The target was Plav_3612, a putative NADH dehydrogenase/NAD(P)H nitroreductase from Parvibaculum lavamentivorans.

Target sequence: MSGKLGDDALDILFRDARTHNGWKAEPVSDETLRALYDLMKWGPTSANCSPARIIFVKSKEAKEKLAPALSEGNLKKTMAAPVTAIIGYDVEFYERLPELFPHDPTAKNWFNWSKEWAEQTAFRNGSLQGAYFMIAARSLGLDCGPMSGFDMRKVDDAFFAGTTVKVNFLCNIGHGDPSALFARSPRLSFEDACKII

Starting minibinder sequence: SNNEEKLKEARVLIFGHMGKLNKRIEESEDGLMTAEDEAGTNALFASVAALKKEIGSNRFSDADLDRMRVLMIQFFRDKDWSALYELMGYLIP

A model of the two together, with the target as the first chain:
Amino acid sequence: MSGKLGDDALDILFRDARTHNGWKAEPVSDETLRALYDLMKWGPTSANCSPARIIFVKSKEAKEKLAPALSEGNLKKTMAAPVTAIIGYDVEFYERLPELFPHDPTAKNWFNWSKEWAEQTAFRNGSLQGAYFMIAARSLGLDCGPMSGFDMRKVDDAFFAGTTVKVNFLCNIGHGDPSALFARSPRLSFEDACKII
Amino acid sequence: SNNEEKLKEARVLIFGHMGKLNKRIEESEDGLMTAEDEAGTNALFASVAALKKEIGSNRFSDADLDRMRVLMIQFFRDKDWSALYELMGYLIP
Repeated sequence: MSGKLGDDALDILFRDARTHNGWKAEPVSDETLRALYDLMKWGPTSANCSPARIIFVKSKEAKEKLAPALSEGNLKKTMAAPVTAIIGYDVEFYERLPELFPHDPTAKNWFNWSKEWAEQTAFRNGSLQGAYFMIAARSLGLDCGPMSGFDMRKVDDAFFAGTTVKVNFLCNIGHGDPSALFARSPRLSFEDACKII
Repeated sequence: SNNEEKLKEARVLIFGHMGKLNKRIEESEDGLMTAEDEAGTNALFASVAALKKEIGSNRFSDADLDRMRVLMIQFFRDKDWSALYELMGYLIP
């Protein structure tokens, strides 16, 4: 059996995947969320640094706690989504490197010498994990609605107070209502975005 | 092995220096790298070159060490982040 995915899988993960703005009432189980994380955790990060820290917001109480941070255009769809993932990144991810990168216990030192460098590293690698999050969700039959229209300080204060975690982006997940999709935006050609040399 | 441990020691020395330098610059009134800071950086890389010769490793060639020294100075003096990314390419396996 080849390791190459067939066209049906590629369609699900990429070609037919859309950013969703409306949600069916069907819930997302905690078991599905655990399976999502179990897939996405295999995404590569520098030195296995794994800075992503995720809160899955399901309850009405937690959604109401999130609502003051949302831009006007994102409020209705986020409150309607069965789950909203707060995808954060830990700027002190290096404290877990003795566990995550055990063959070189000094790897923590590669990142902890500067707060700016640590944060840049955490943001870059947290964004890689965020991309794997969306691919994993789609592979499990979920639709995604990522967003950057929110007040970052309000999210951090409400959900990450007293921690070293900062919000990267929000992602609604569930079963999308296709009637709420926008027209698909164009993409750059290979020739405009790439070179082979 | 002994060569792998010595290579880890070189990285510890380099990152230790970067942490001290970063702290000194952050705590200074003007936030600027000084001539003394540059001299300290040059001395660090001389020490790493001596350690490299002791272990016989090709990981940090003389050209690599000279490039790393220049890149470190470019980052701390000029806040040149592309110099930092290149420097990390030498340091992180």

All structures and binding outcomes here were predicted computationally, not measured in an assay.

## Step 1

K8→R + L32→K + Y85→N strengthened predicted binding to the target. In binder helix 1, K8 had hydrogen-bonded to the backbone of target H103 and rested against D104. Arginine, with its broad, charged guanidinium group, formed a salt bridge with target D104 and also reached T106. In helix 4, the shorter N85 gave up the tyrosine's packing on target W117 and Q120 and its hydrogen bond to Q120. Loop position 32 made no stable contact. The salt bridge plausibly helped, but was not tested alone. This variant became the parent sequence, the basis for further mutation and comparison.

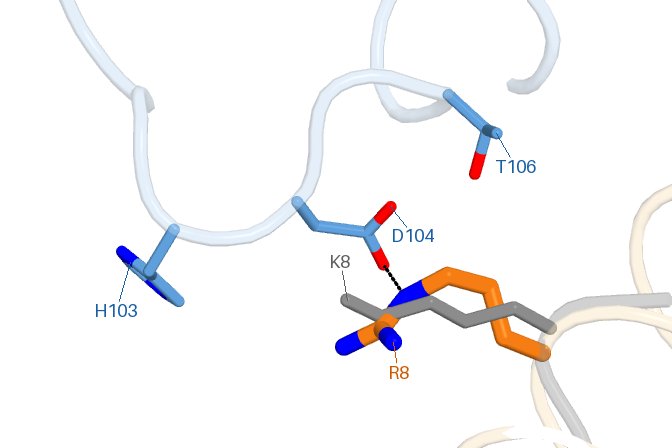
K8→R near target H103, D104 and T106, with the old side chain gray, the new one orange and target residues blue. Dashes in these pictures mark polar contacts in a single prediction; only those that persist from model to model count as bonds in the text.

## Step 2

After M18→I + N22→T + L84→V, predicted binding was worse than that of the parent sequence. Binder I18 still met target W113, and V84 both W113 and W117, but T22 lost the asparagine's hydrogen bond to the W113 backbone. Binder W81 gained a hydrogen bond to target E116, while binder R8, F75 and W81 lost packing on target T106, W113 and Q120, respectively. The β-branched replacements may have fitted these helical sites less well. They were discarded.

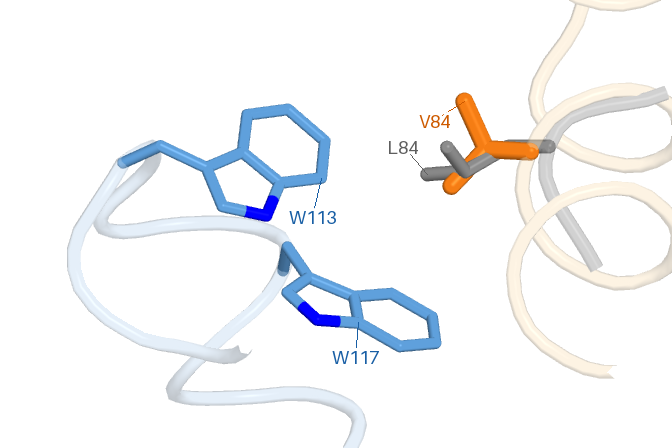
L84→V beside target W113 and W117.

## Step 3

For F15→V + L84→W + N85→I, computed binding was sharply down, and the parent sequence was retained. Binder F15 had lain against target N109, W110 and W113, and L84 against target W113 and W117, whereas N85 was peripheral. The variant could not be placed reliably, so its contacts were unknown. Removing one central ring while adding a larger one nearby may have spoiled the fit.

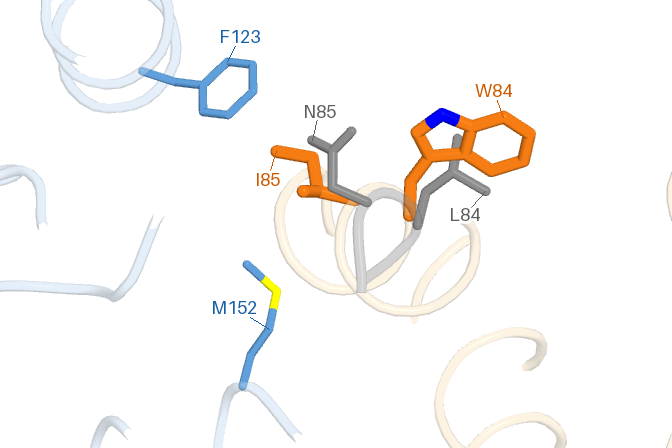
N85→I and L84→W with target F123 and M152, the old binder superimposed on the new pose.

## Step 4

Relative to the parent sequence, F75→Y made the design a slightly better predicted binder. Both rings packed against target W113 from binder helix 3. Tyrosine preserved the aromatic surface and added a hydroxyl, but no new contact explained the small gain. The mutation was carried forward.

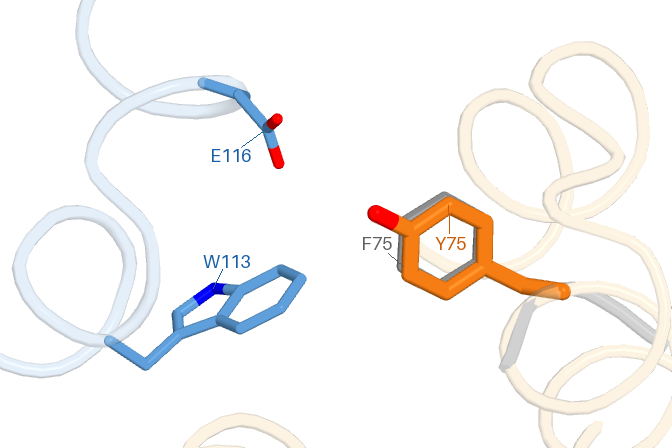
F75→Y beside target W113 and E116.

## Step 5

After M18→W + N22→F + W81→H, the binder showed a large loss in predicted affinity. In the parent sequence, M18 had contacted target W113, N22 had grazed target W113 and S114, and W81 had covered target E116, W117 and Q120. No dependable bound structure emerged. Two bulky rings may have crowded target W113, although their effect was inseparable from that of the histidine. None of the mutations was kept.

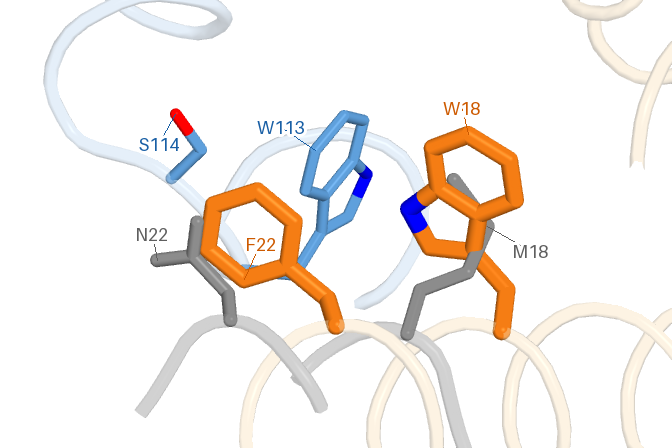
N22→F and M18→W near target W113 and S114.

## Step 6

G19→A + E29→P + M33→F in the binder slightly strengthened modelled binding. G19 in helix 1 had only brushed target W113, whereas the alanine methyl packed against it. Alanine also favors helices more than glycine does. Binder loop positions 29 and 33 made no persistent contact before or after, so A19 was a plausible but unproven source of the gain. All three mutations entered the parent sequence.

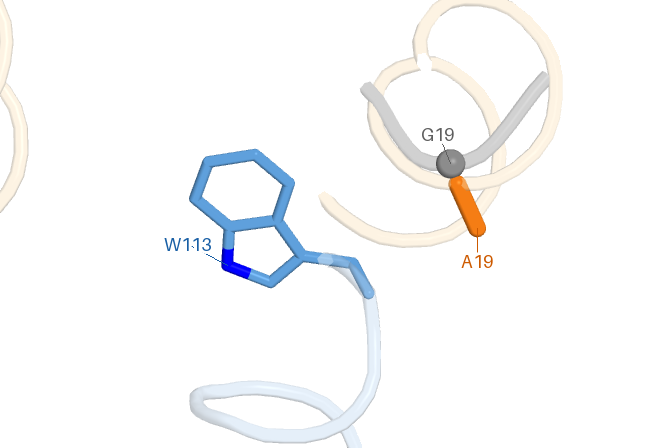
G19→A beside target W113.

## Step 7

With M88→Q, predicted binding was worse than that of the parent sequence. From binder helix 4, methionine had spanned target W113 and W117, while glutamine retained only W117. Binder R8 also lost its contact with target T106. A polar amide probably suited these two indole rings less well than a flexible, nonpolar chain of similar length. M88 was retained.

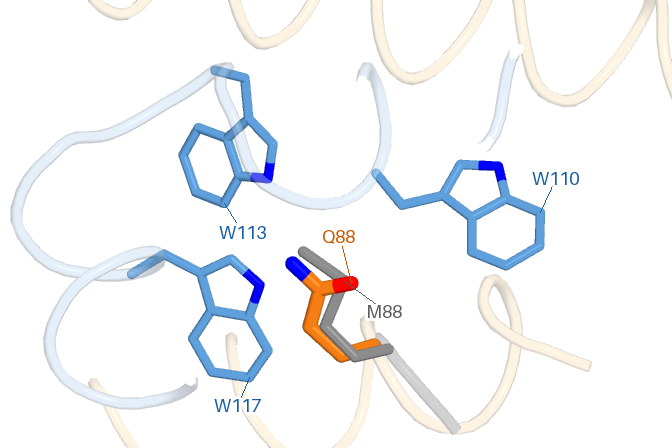
M88→Q among target W110, W113 and W117.

## Step 8

For V48→I + S57→A, computed binding was essentially flat. Neither binder position, 48 in helix 2 or 57 in a loop, engaged the target consistently with either side chain, in keeping with the neutral result. The mutations were not adopted.

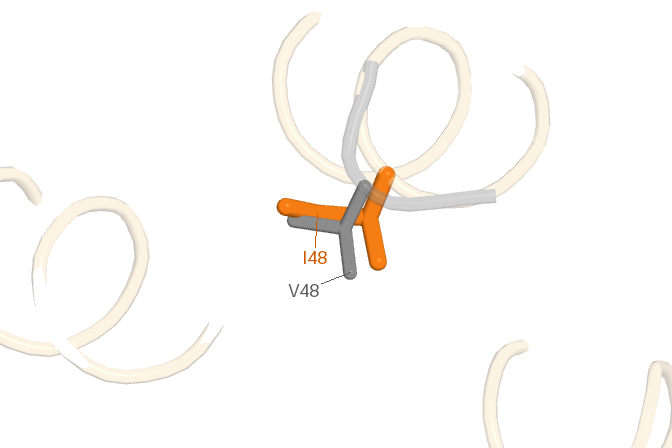
V48→I, with no target residue close enough to draw.

## Step 9

Relative to the parent sequence, R8→N + N22→L + L84→W made the design a far poorer predicted binder. The mutations removed the charge that paired with target D104 and the amide that bonded to the target W113 backbone, and enlarged a side chain already against target W113 and W117. Any of these could have contributed, and the modelled complex was too uncertain to show new contacts. The variant was dropped.

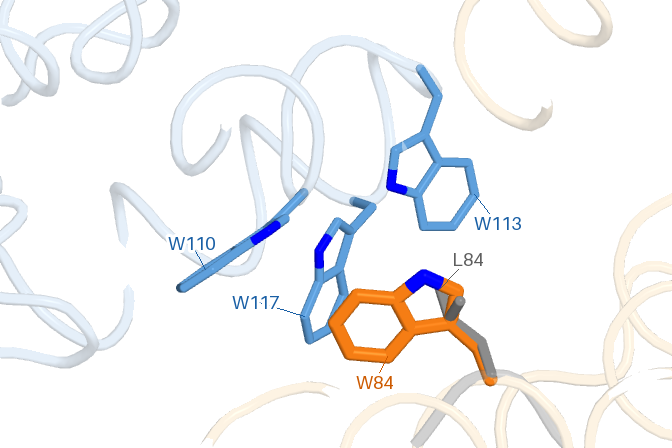
L84→W with target W110, W113 and W117, the old binder superimposed on the new pose.

## Step 10

After R8→K + N85→Y, the binder showed a loss in expected affinity. Both reversions restored the starting contacts: binder K8 bonded to the backbone of target H103, and binder Y85 packed on target W117 and Q120, with a hydrogen bond to the latter. The salt bridge to target D104 and the packing on T106 disappeared. The binder's R8 and N85 were therefore retained as a pair, without either being singled out as the cause.

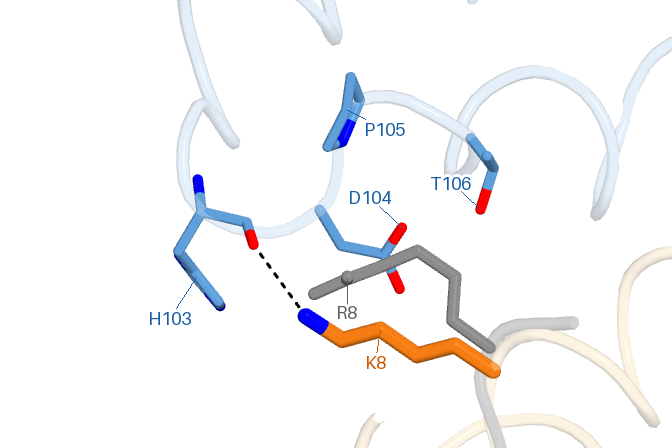
R8→K near target H103, D104, P105 and T106.

## Step 11

R8→K + N58→D + N85→Y in the binder weakened predicted binding. The two reversions exchanged the same contacts as in step 10, and loop position 58 had no steady partner in either form. In addition, binder W81 lost its packing on target Q120, and binder L84 on target W117. The result again pointed to the paired reversions, and the parent sequence stood.

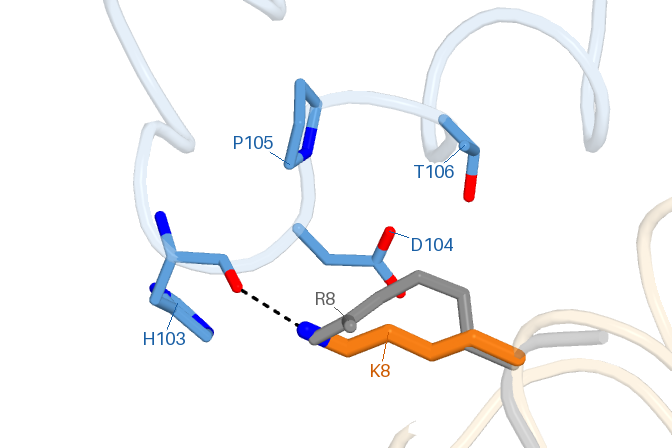
R8→K alongside target H103, D104, P105 and T106.

## Step 12

Following K6→Y + D66→E, modelled binding was slightly better than that of the parent sequence. These binder positions, in helices 1 and 3, had no stable target contact before or after. Elsewhere, binder R11 gained a salt bridge with target D104, while binder R8 lost its packing on target T106. Any benefit was presumably indirect and could not be assigned to either mutation. Both were carried forward.

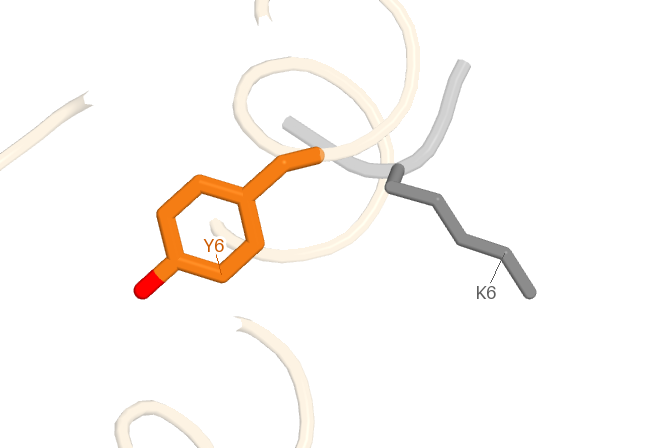
K6→Y, with no target residue near enough to show.

## Step 13

For A19→G + Y75→F, predicted binding was down. Glycine barely reached target W113, although F75 still lay against it. Binder F15 and F76 lost their packing on target N109 and W113, respectively. New hydrogen bonds from binder N85 to target R124 and from the binder P93 backbone to target S46 apparently did not offset the looser packing. The parent sequence was kept.

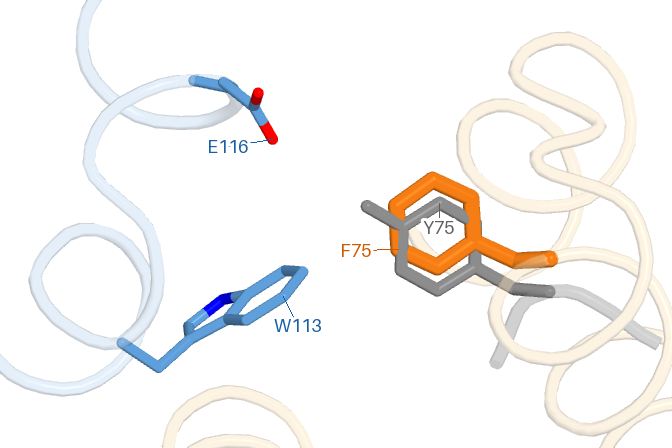
Y75→F beside target W113 and E116.

## Step 14

Relative to the parent sequence, R8→K + S61→T + Y75→F gave a roughly equivalent predicted binder and was not adopted. By now binder R8 only grazed target D104, as did lysine, which may explain the tolerance. F75 kept the contact with target W113, and loop position 61 remained unengaged. Binder R11 lost its salt bridge and binder E26 approached the like-charged target E116, while the binder P93 backbone gained a hydrogen bond to target S46.

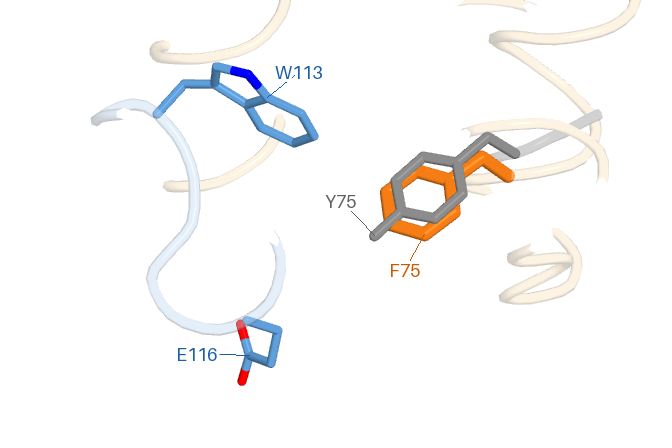
Y75→F near target W113 and E116.

## Step 15

After A19→G alone, predicted affinity was about level with that of the parent sequence, which was retained. Packing thinned as in step 13, at binder positions 15, 19 and 76, and binder E26 again neared target E116. The contacts did not explain why this was tolerated. Steps 13 to 15 suggested that the binder could spare A19 or Y75 more readily than both.

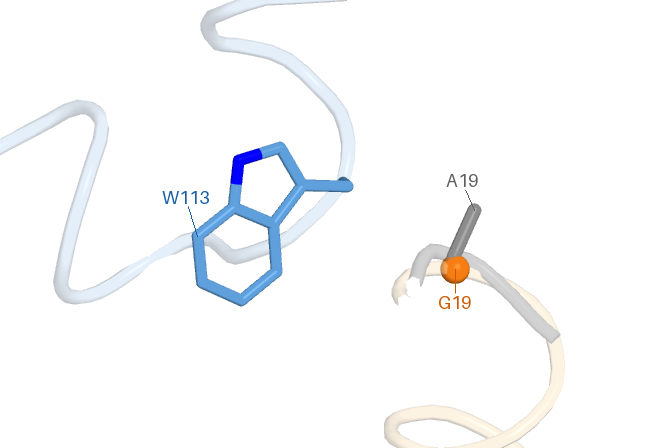
A19→G beside target W113.

## Step 16

R8→M + W81→S + L84→W in the binder greatly weakened computed binding and was rejected. R8 had been marginal, but W81 and L84 had together covered target W113, E116, W117 and Q120. No trustworthy placement was obtained. Every variant containing L84→W behaved this way, suggesting too little room for an indole, although that mutation was never tested alone.

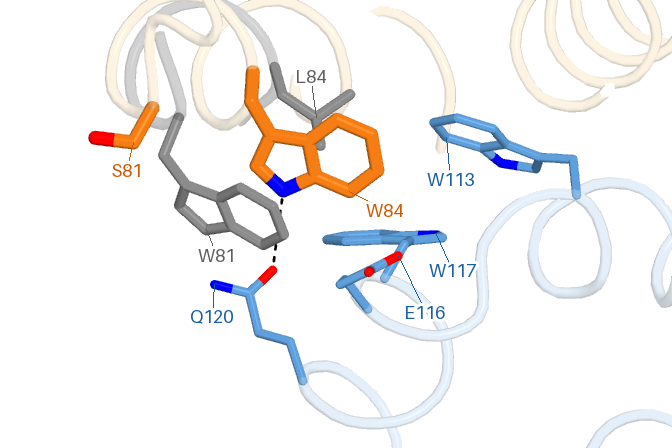
L84→W and W81→S with target W113, E116, W117 and Q120.

## Step 17

With R11→I, predicted binding was worse than that of the parent sequence. From binder helix 1, arginine had both paired with target D104 and packed on target W110. The short, uncharged isoleucine only skimmed target T106 and W110. Binder N22 also lost its hydrogen bond to the target W113 backbone, and binder I92 its contact with target F111. Both reach and charge probably mattered, and R11 was kept.

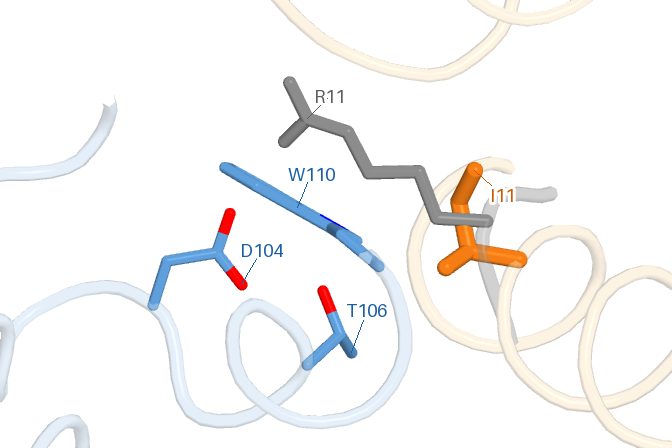
R11→I near target D104, T106 and W110.

## Step 18

For W81→V, modelled binding was slightly down. The tryptophan in binder helix 4 had spread across target E116, W117 and Q120, whereas valine scarcely touched Q120. Binder E26 also drew near target E116. New hydrogen bonds from binder N85 to target Q120 and from the binder P93 backbone to target S46 may have limited the cost. The mutation was not retained.

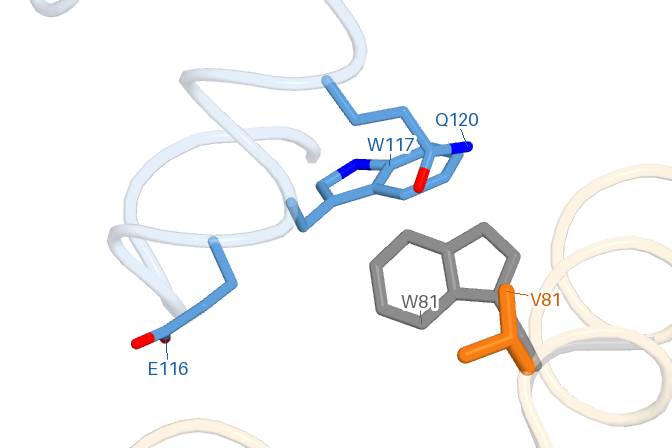
W81→V beside target E116, W117 and Q120.

## Step 19

Relative to the parent sequence, W81→N made the design a slightly poorer predicted binder. Asparagine only brushed target E116, and binder F76 lost contact with target W113, while the same two hydrogen bonds appeared as in step 18. Similar results with small polar and nonpolar replacements suggested a modest benefit from the broad indole surface. Binder W81 stayed.

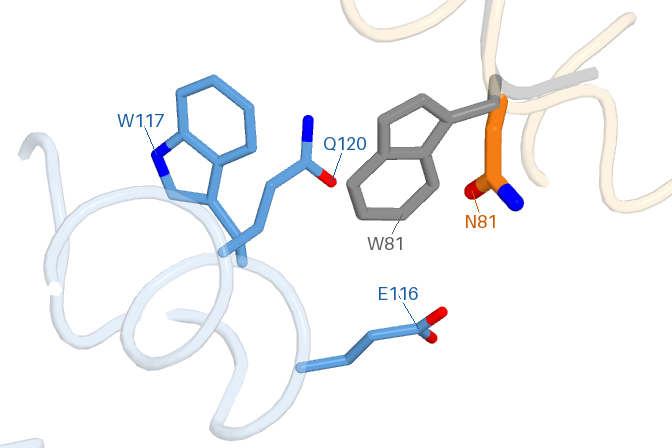
W81→N beside target E116, W117 and Q120.

## Final design

The best design arose in step 12 and carried K6→Y + K8→R + G19→A + E29→P + L32→K + M33→F + D66→E + F75→Y + Y85→N. Its predicted binding was far better than that of the starting design, and its interface was modelled with moderate confidence.

Final sequence: SNNEEYLREARVLIFGHMAKLNKRIEESPDGKFTAEDEAGTNALFASVAALKKEIGSNRFSDADLERMRVLMIQYFRDKDWSALNELMGYLIP

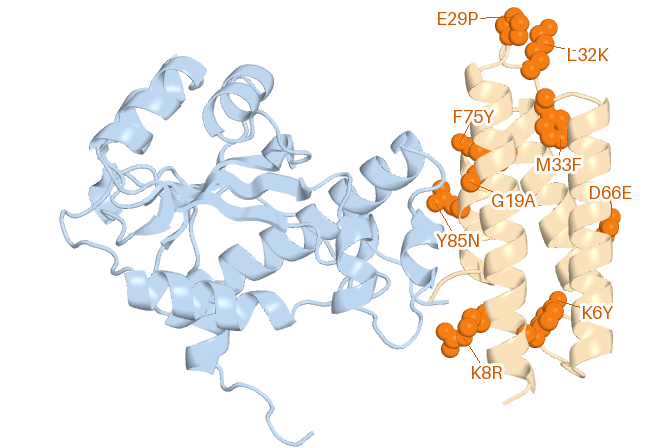
The final complex, with the target pale blue, the binder pale orange and side chains that differ from the start as orange spheres.

## What the predictions favored

The predictions favored a closely fitted, largely nonpolar surface around target W110, W113 and W117. Binder F15, M18, A19, Y75, F76, L84 and M88 surrounded target W113, whose backbone was hydrogen-bonded by binder N22. Binder W81, L84 and M88 covered target W117, while binder R11, F15, I92 and P93 met target W110.

Single mutations supported a long, positive side chain at binder position 11 to reach target D104 and a nonpolar one at 88, with slight preferences for tryptophan at 81 and tyrosine at 75. Combined mutations favored R8 with N85 over the original pair.

The changes to avoid, by these predictions, were a polar amide at 88, a short uncharged residue at 11, and the joint loss of A19 and Y75. The largest predicted losses all involved added aromatic bulk near target W113, at binder position 84 or at 18 and 22, though always alongside other mutations.